# Designing a minibinder for a MerR family transcriptional regulator

Target, a MerR family transcriptional regulator from Actinomycetes: MSITAHDISQHLGQISSEAPSGPAEVLNCAQDMPSRLDWPLSIATVAELLGVSTHTLRYYERIGLVRVQRDSSGYRSYDRTALARVNFITRLRMSDMPIRDIQRYVALVEEGDSSVPARLEILLNQRDRVRQQIADLQLSLAVIDYKVTTYGGNCSD

Starting binder: QKGKLSEKEYKDTKFEFEQLLIGLIIIISSAKSSSEKKLASKIFKAYKKQLRVLALLVREYEEDNQ

Folding the sequences together gives this model.
């Protein structure tokens, strides 16, 4: 079930009226959107927006994860689709998805709708890996929390 | 049009935007101790740029297709 921008705004309003100002800062960040950008974007602007290096962006292009246009001067020129693609790739990398799996996924996207089952298989495998990582970290955290409670003080829980 | 999001790309982007926004709000509102609040702030700072990029893409698509 997806949540609309309107539903999120209403949810945030309820939190902001009853909660500390911290949640309001997240809402303000999302609602205080910049003016429309001057499309297309330079590689430097994209790197700044996504919090990655220009080396990373050139690497993604070199290994086929994104196709980036060139302007009349030969400089890289990111349109909206390229930005969305690089942001998606960045998200997958944050989940520790292997570059080989991302490359295969992107190649399958170019094959069209017939490849959807193969793409789903890749994503299901990654979901299982992430679920296992979460379980492992939760067990580790429980042991650490126990030790913290035991060593950190009987009256400060 | 060339260089604009497709409807499919928009829907994917909007879903990601909503999930990131909700996740950040939950992390921040759940932080009670000083150390939890410090961690929540660090996490928010790490995702702030991505939240703004997603918000930008969603806003521009919706304004173009109102």
């Amino acid at each position: 079930m997806s949540i609309t921008a309107h539903d999120i705004s209403q949810h945030l309003g309820q939190i902001s009226s009853e909660a500390p100002s911290g949640p309001a800062e997240v809402l303000n960040c999302a609602q205080d959107m910049p003016s429309r950008l001057d499309w297309p974007l330079s590689i430097a602007t994209v790197a700044e927006l996504l919090g990655v290096s220009t080396h990373t962006l050139r690497y993604y292009e070199r290994i086929g994860l994104v196709r980036v246009q060139r302007d009349s001067s030969g400089y890289r020129s990111y349109d909206r689709t390229a930005l969305a693609r690089v942001n998606f790739i960045t998200r997958l990398r944050m989940s520790d998805m292997p570059i080989r799996d991302i490359q295969r996924y992107v190649a399958l996207v170019e094959e069209g709708d017939s490849s959807v089952p193969a793409r789903l298989e890749i994503l299901l495998n990654q979901r299982d890996r992430v679920r296992q990582q979460i379980a492992d970290l939760q067990l580790s955290l429980a042991v650490i929390d126990y030790k913290v409670t035991t060593y950190g003080g009987n009256c400060s829980d | 049009q060339k260089g604009k999001l497709s409807e499919k790309e928009y829907k994917d982007t909007k879903f990601e935007f909503e999930q990131l926004l909700i996740g950040l709000i939950i992390i921040i509102s759940s932080a009670k101790s000083s150390s939890e609040k410090k961690l929540a702030s660090k996490i928010f700072k790490a995702y702030k740029k991505q939240l703004r990029v997603l918000a930008l893409l969603v806003r521009e698509y919706e304004e173009d297709n109102q």

All structures and binding outcomes here are computed predictions, not measurements.

## The binder's two helices

The first round makes I22M + Q50N. Binder I22 has no stable contact, while Q50, on helix 2, hydrogen-bonds to target R91. With these swaps, predicted binding is stronger, and the variant becomes the parent, the design on which further mutations are made. M22 lies against target I8 and H11, and the shorter amide of N50 hydrogen-bonds to target N87. Either could account for the gain.

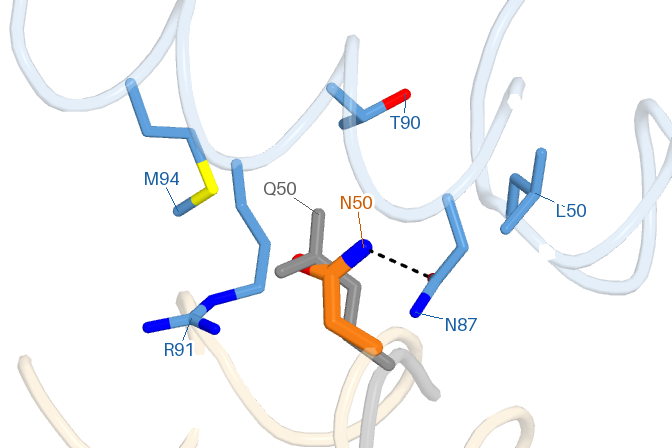
Q50N, with the old side chain gray, the new one orange, and target L50, N87, T90, R91 and M94 blue. Dashes in these pictures mark polar contacts in a single prediction; some don't hold up in repeat predictions, and the text doesn't count them.

Next is L39T + K49R, on helix 2. L39 has no regular partner; K49 hydrogen-bonds to the target's E48 backbone and touches L49, L50 and G51. The predicted effect is favorable, and both mutations are kept. T39 stays free and R49 repeats lysine's interactions, so the contacts leave the gain unexplained.

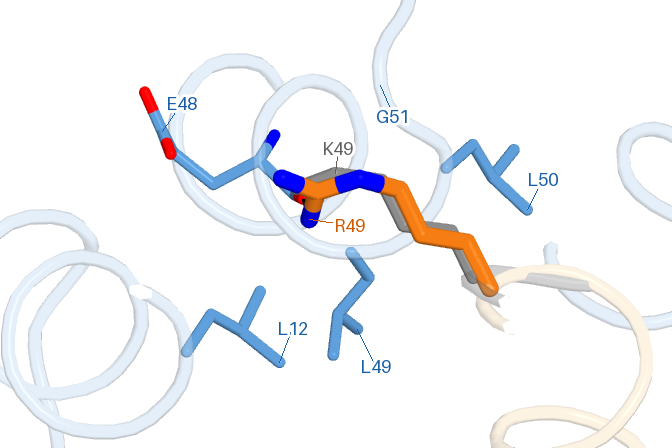
K49R beside target E48, L49, L50 and G51.

L20F + L54V changes leucines that rest on target R91 and graze target N87, respectively. This variant is a weaker binder in the prediction and is dropped. Both replacements keep those partners, while binder L51 loses target A30. Valine's poorer fit to a helix may contribute.

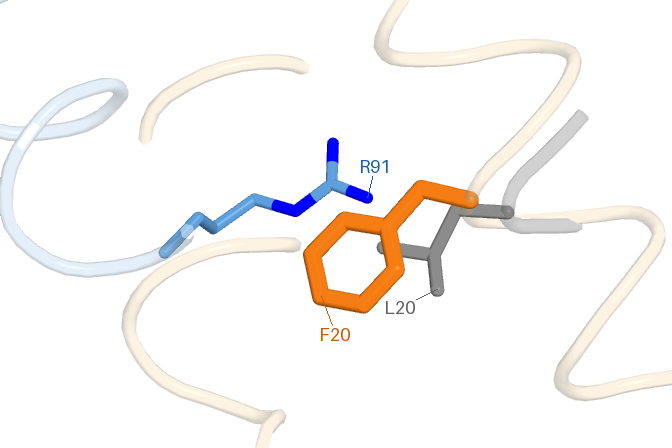
L20F beside target R91.

In S29Y + L51E, the old serine only brushes target P23, and the leucine sits on target A30. The pair is computed to be strongly unfavorable, so the parent stays. No reliable bound arrangement emerges. Burying a glutamate or crowding in a tyrosine could each be responsible.

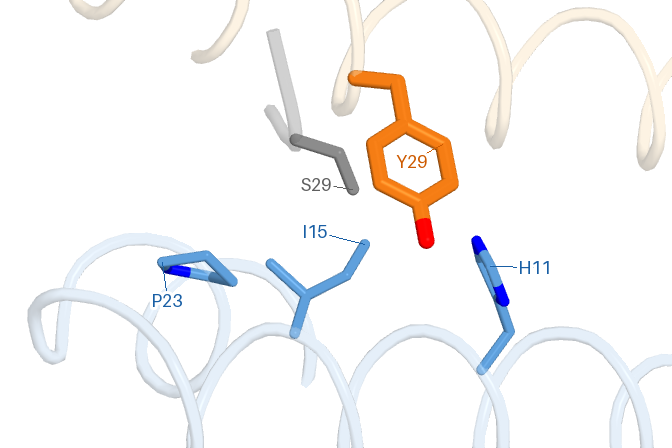
S29Y near target H11, I15 and P23.

L21M + I25W alters helix 1, where L21 touches target L27 and I25 touches target P23 and V26. The variant ends up with much the same predicted binding and is not kept. M21 adds target V26, while W25 trades it for L12, apparently rearranging hydrophobic contact without improving it.

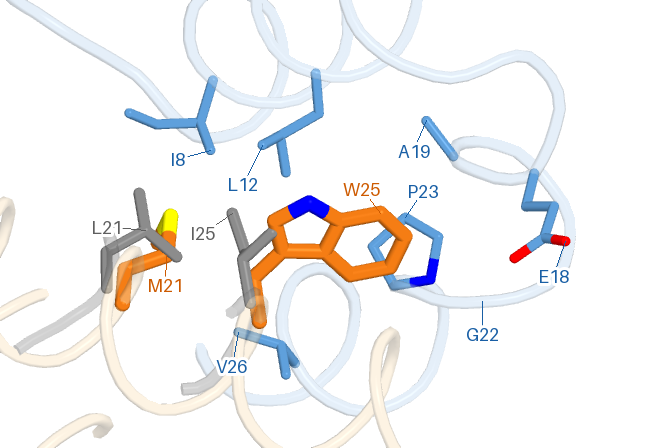
L21M + I25W around target L12, P23 and V26.

K4L + E16K replaces a loop lysine that skims target R80 and T81, and a helix 1 glutamate salt-bridged to target R91. The modelled effect is unfavorable, and the parent stands. L4 meets target R80 and K16 meets target F88, but the bridge is gone. Placing a positive charge near an arginine is a plausible cost.

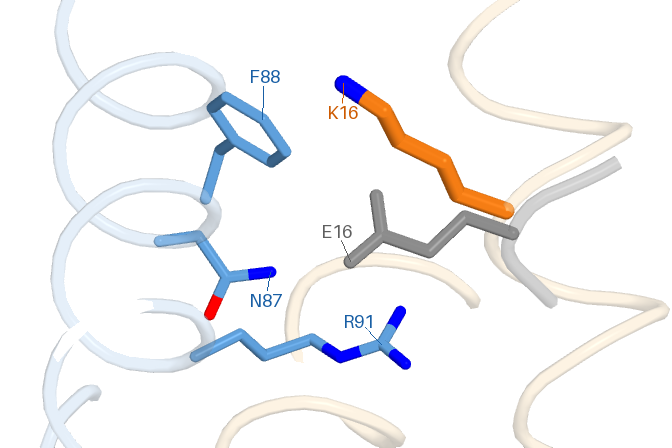
E16K near target N87, F88 and R91.

R59H + E60D falls late in helix 2, where R59 touches target Q31, and E60 hydrogen-bonds to target W39 and forms a salt bridge with R80. The variant is predicted to be about as effective as the parent, which stays. H59 rests on target M33. D60 loses W39 but retains the bridge, suggesting that charge matters more than reach here.

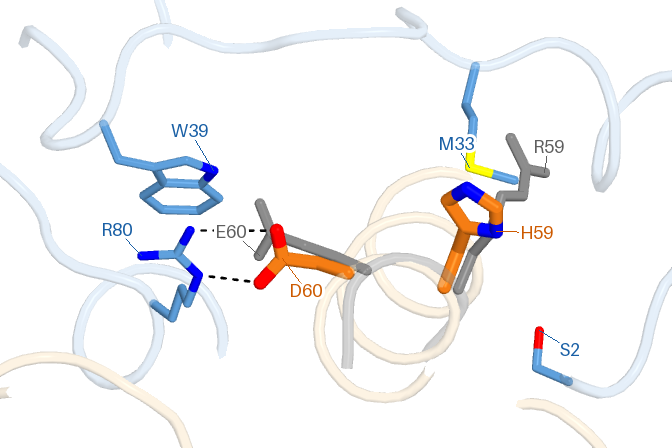
R59H + E60D near target M33, W39 and R80, with the old binder laid onto the new pose.

L21K + L54N replaces one leucine lying on target L27 and another just reaching target N87. The pair is favorable for predicted binding and gives the new parent. The binder shifts, with K21 against target V26 and L27, and N54 hydrogen-bonded to N87. Lysine's long carbon stem can probably stand in for leucine, while one amide suits another; their separate contributions are unknown.

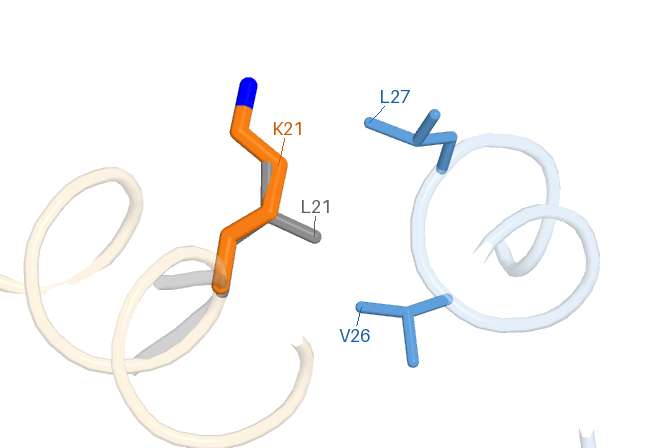
L21K beside target V26 and L27.

## Charged contacts and neighboring packing

E60R + E63R reverses two charges. In this parent, E60 forms salt bridges with target R36 and R80 and a hydrogen bond with W39, while E63 hardly reaches target S35 and R36. Swap in the arginines and predicted binding is far weaker, so both are discarded. R63 has no lasting contact, and R60 sits close to target R80, probably turning attraction into repulsion.

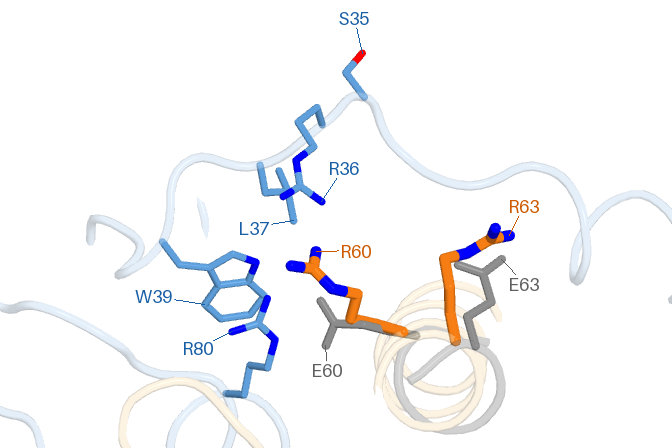
E60R + E63R near target R36, W39 and R80.

E16D + M22L returns to helix 1, where E16 now leans on target F88 and M22 has no consistent partner. The computed effect is negligible, leaving the parent in place. L22 stays free and D16 forms a salt bridge with target R91, perhaps offset by hydrogen bonds lost elsewhere.

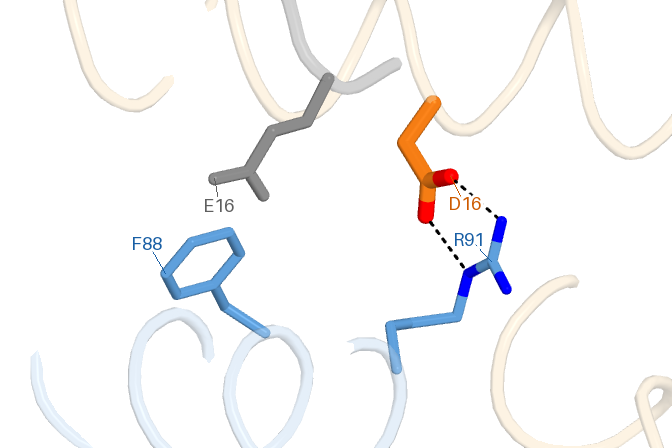
E16D beside target F88 and R91.

L20F + L56A enlarges the leucine on target R91 and trims the one on target M33 and L37. The variant is expected to bind about equally well and is not adopted. F20 keeps R91, and A56 keeps only M33, so the contact with L37 seems dispensable. The result also hints that L54V was the liability in the earlier L20F round.

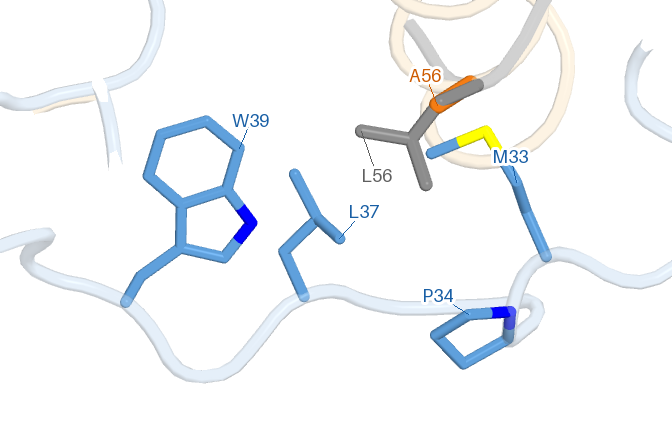
L56A near target M33, P34, L37 and W39.

I28A + E60P changes an isoleucine covering target S21, G22 and P23, and the glutamate between target R36 and R80. The pair is highly unfavorable in the prediction and is rejected. The binder cannot be placed with confidence. Alanine offers less packing surface, while proline removes the charge and may distort helix 2.

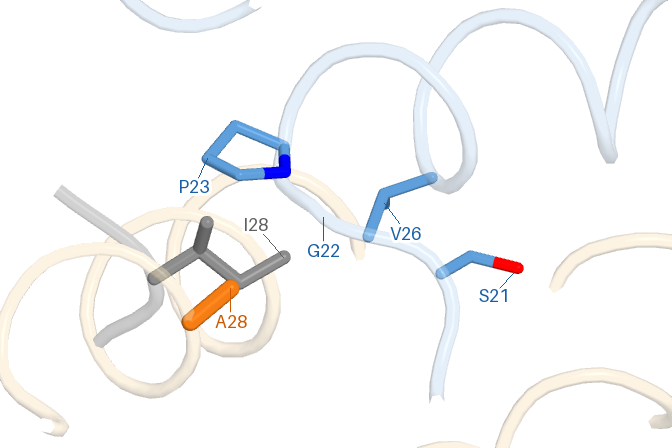
I28A near target S21, G22, P23 and V26.

I28Y + N50Q alters the same isoleucine, along with the asparagine bonded to target N87. Modelled binding ends up close to that of the parent, which is retained. Y28 hydrogen-bonds to target E25, and Q50 reaches target T90, M94 and the L50 backbone. Both sites appear to have room for larger side chains, though the new contacts bring no net benefit.

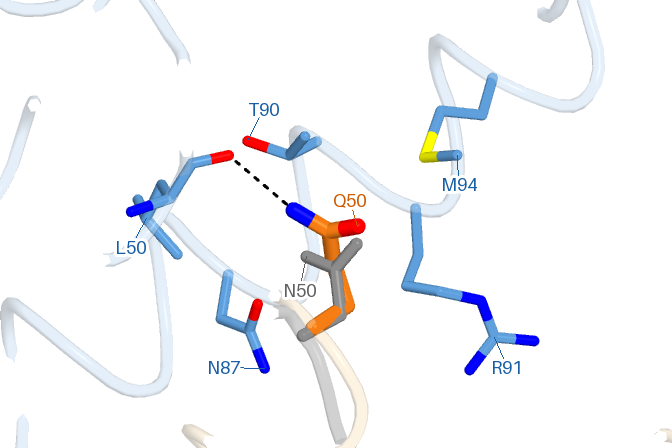
N50Q among target L50, N87, T90, R91 and M94.

I28N + E60W again replaces the residues facing target P23 and the target's R36 and R80. The predicted effect is a large loss, and neither is kept. The binder moves, N28 only grazes target V26, and W60 lies on target L37 and W39 without either salt bridge. Lost packing and lost charge pairing may both contribute.

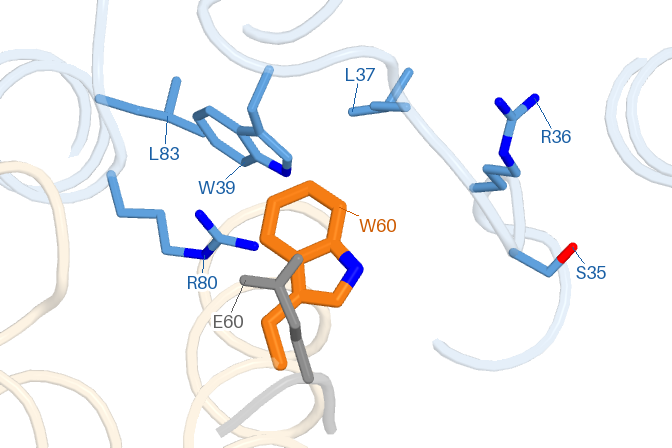
E60W near target R36, L37, W39 and R80.

## The C-terminal stretch of helix 2

L57F + E63D changes a leucine nestled among target W39, R80, L83 and A84, and a glutamate at the fringe of target R36. This variant is a far weaker binder by prediction, so the parent remains. F57 keeps the same neighbors and D63 has no firm contact, but binder G3 and E9 lose hydrogen bonds to target R80 and T81. The ring may be too bulky for this site.

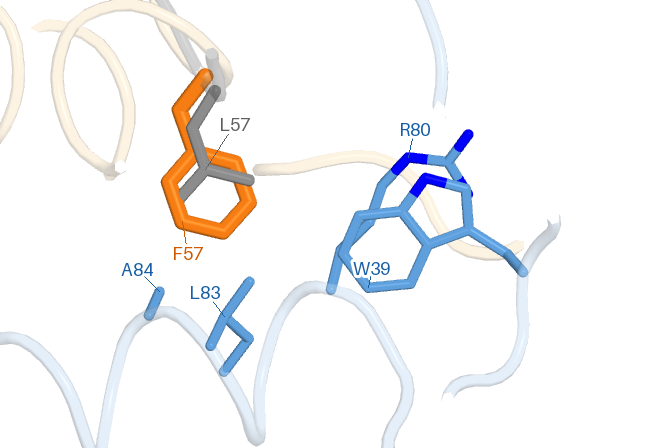
L57F among target W39, R80, L83 and A84.

In L20I + R52A, the leucine touches target R91. The arginine lies across target C29, A30 and M33, bonding to the C29 backbone and forming a salt bridge with D32. The pair is unfavorable for computed binding and is set aside. The binder shifts; I20 keeps R91, but A52 holds only M33. The missing polar contacts are a likely cost.

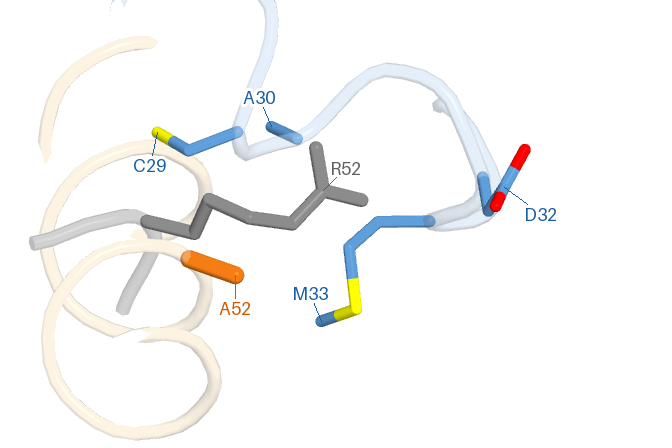
R52A beside target C29, A30, D32 and M33.

R59L + E60W replaces an arginine hydrogen-bonded to the backbone of target A30, M33 and P34, and the glutamate bridging target R36 and R80. With these swaps, expected binding is much weaker, and the parent is unchanged. No dependable pose results, plausibly because neither hydrophobic side chain can rebuild that polar network.

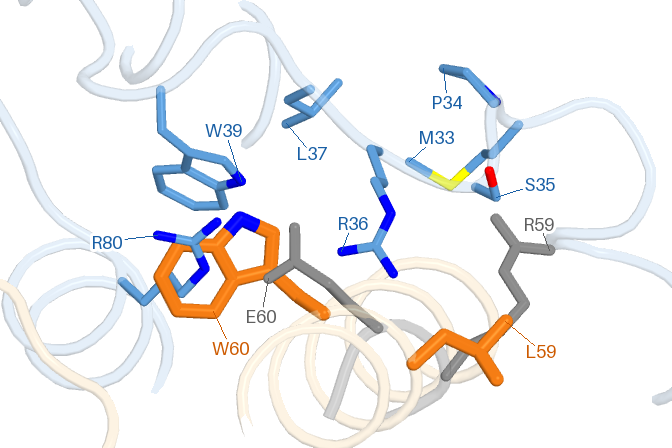
R59L + E60W near target M33, R36, W39 and R80, with the variant laid onto the earlier design's pose.

L5R + L57V changes a loop leucine on target R80 and the leucine among target W39, R80, L83 and A84. The modelled effect is severely unfavorable, and the pair is dropped. In a shifted pose, R5 pairs with target E110, and V57 reaches only A84. Valine probably underfills the site, and the arginine may draw the loop away.

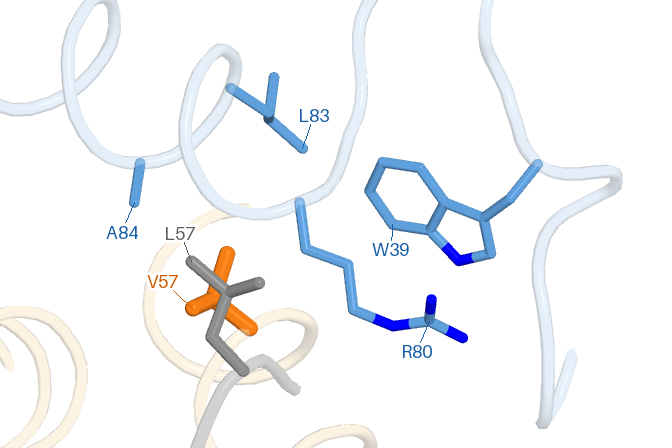
L57V among target W39, R80, L83 and A84.

L20I + R52K revisits the leucine on target R91 and the arginine bound to target C29 and D32. The variant is a weaker predicted binder and is not kept. K52 preserves the packing and salt bridge but loses the backbone hydrogen bond, which suggests a role for arginine's branched head group. However, I20, still on R91, accompanies both R52 mutations and could also explain the losses.

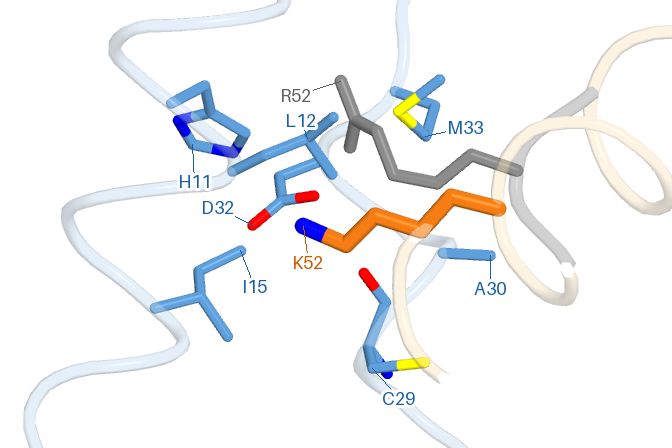
R52K near target C29, A30, D32 and M33.

## The whole interface

The best design carries L21K + I22M + L39T + K49R + Q50N + L54N. It is predicted to bind far better than the start, with a confidently modelled interface.

Final binder: QKGKLSEKEYKDTKFEFEQLKMGLIIIISSAKSSSEKKTASKIFKAYKRNLRVNALLVREYEEDNQ

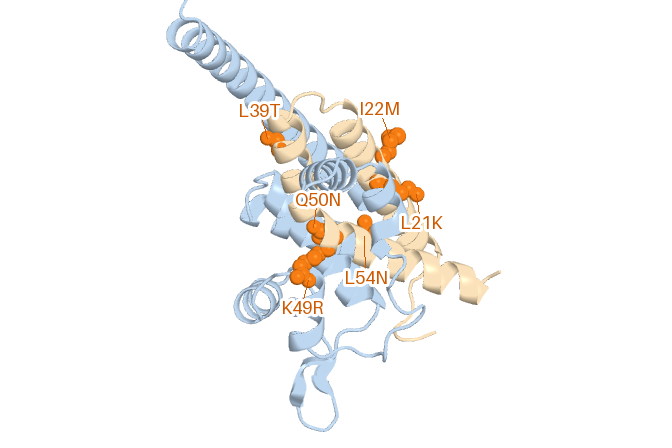
The final complex, with the target pale blue, the binder pale orange, and side chains that differ from the start as orange spheres.

Because mutations come in pairs, preferences at single positions are inferences. The predictions most clearly favor an acidic residue at binder position 60, facing target R36 and R80, and leucine at 57, against target W39, L83 and A84. They also favor arginine at 52 for target C29 and D32, and amides at 50 and 54 beside target N87. Arginine at 49 belongs to a favorable pair, for no evident reason.

On helix 1, binder positions 21, 25 and 28 accept varied side chains with enough carbon surface to cover the target from S21 to L27. The predictions argue against stripping that packing, placing positive charge at binder position 16, or combining a bulky residue at 29 with an acid at 51. Above all, they disfavor designs that resize L57 or give up the negative charge at 60.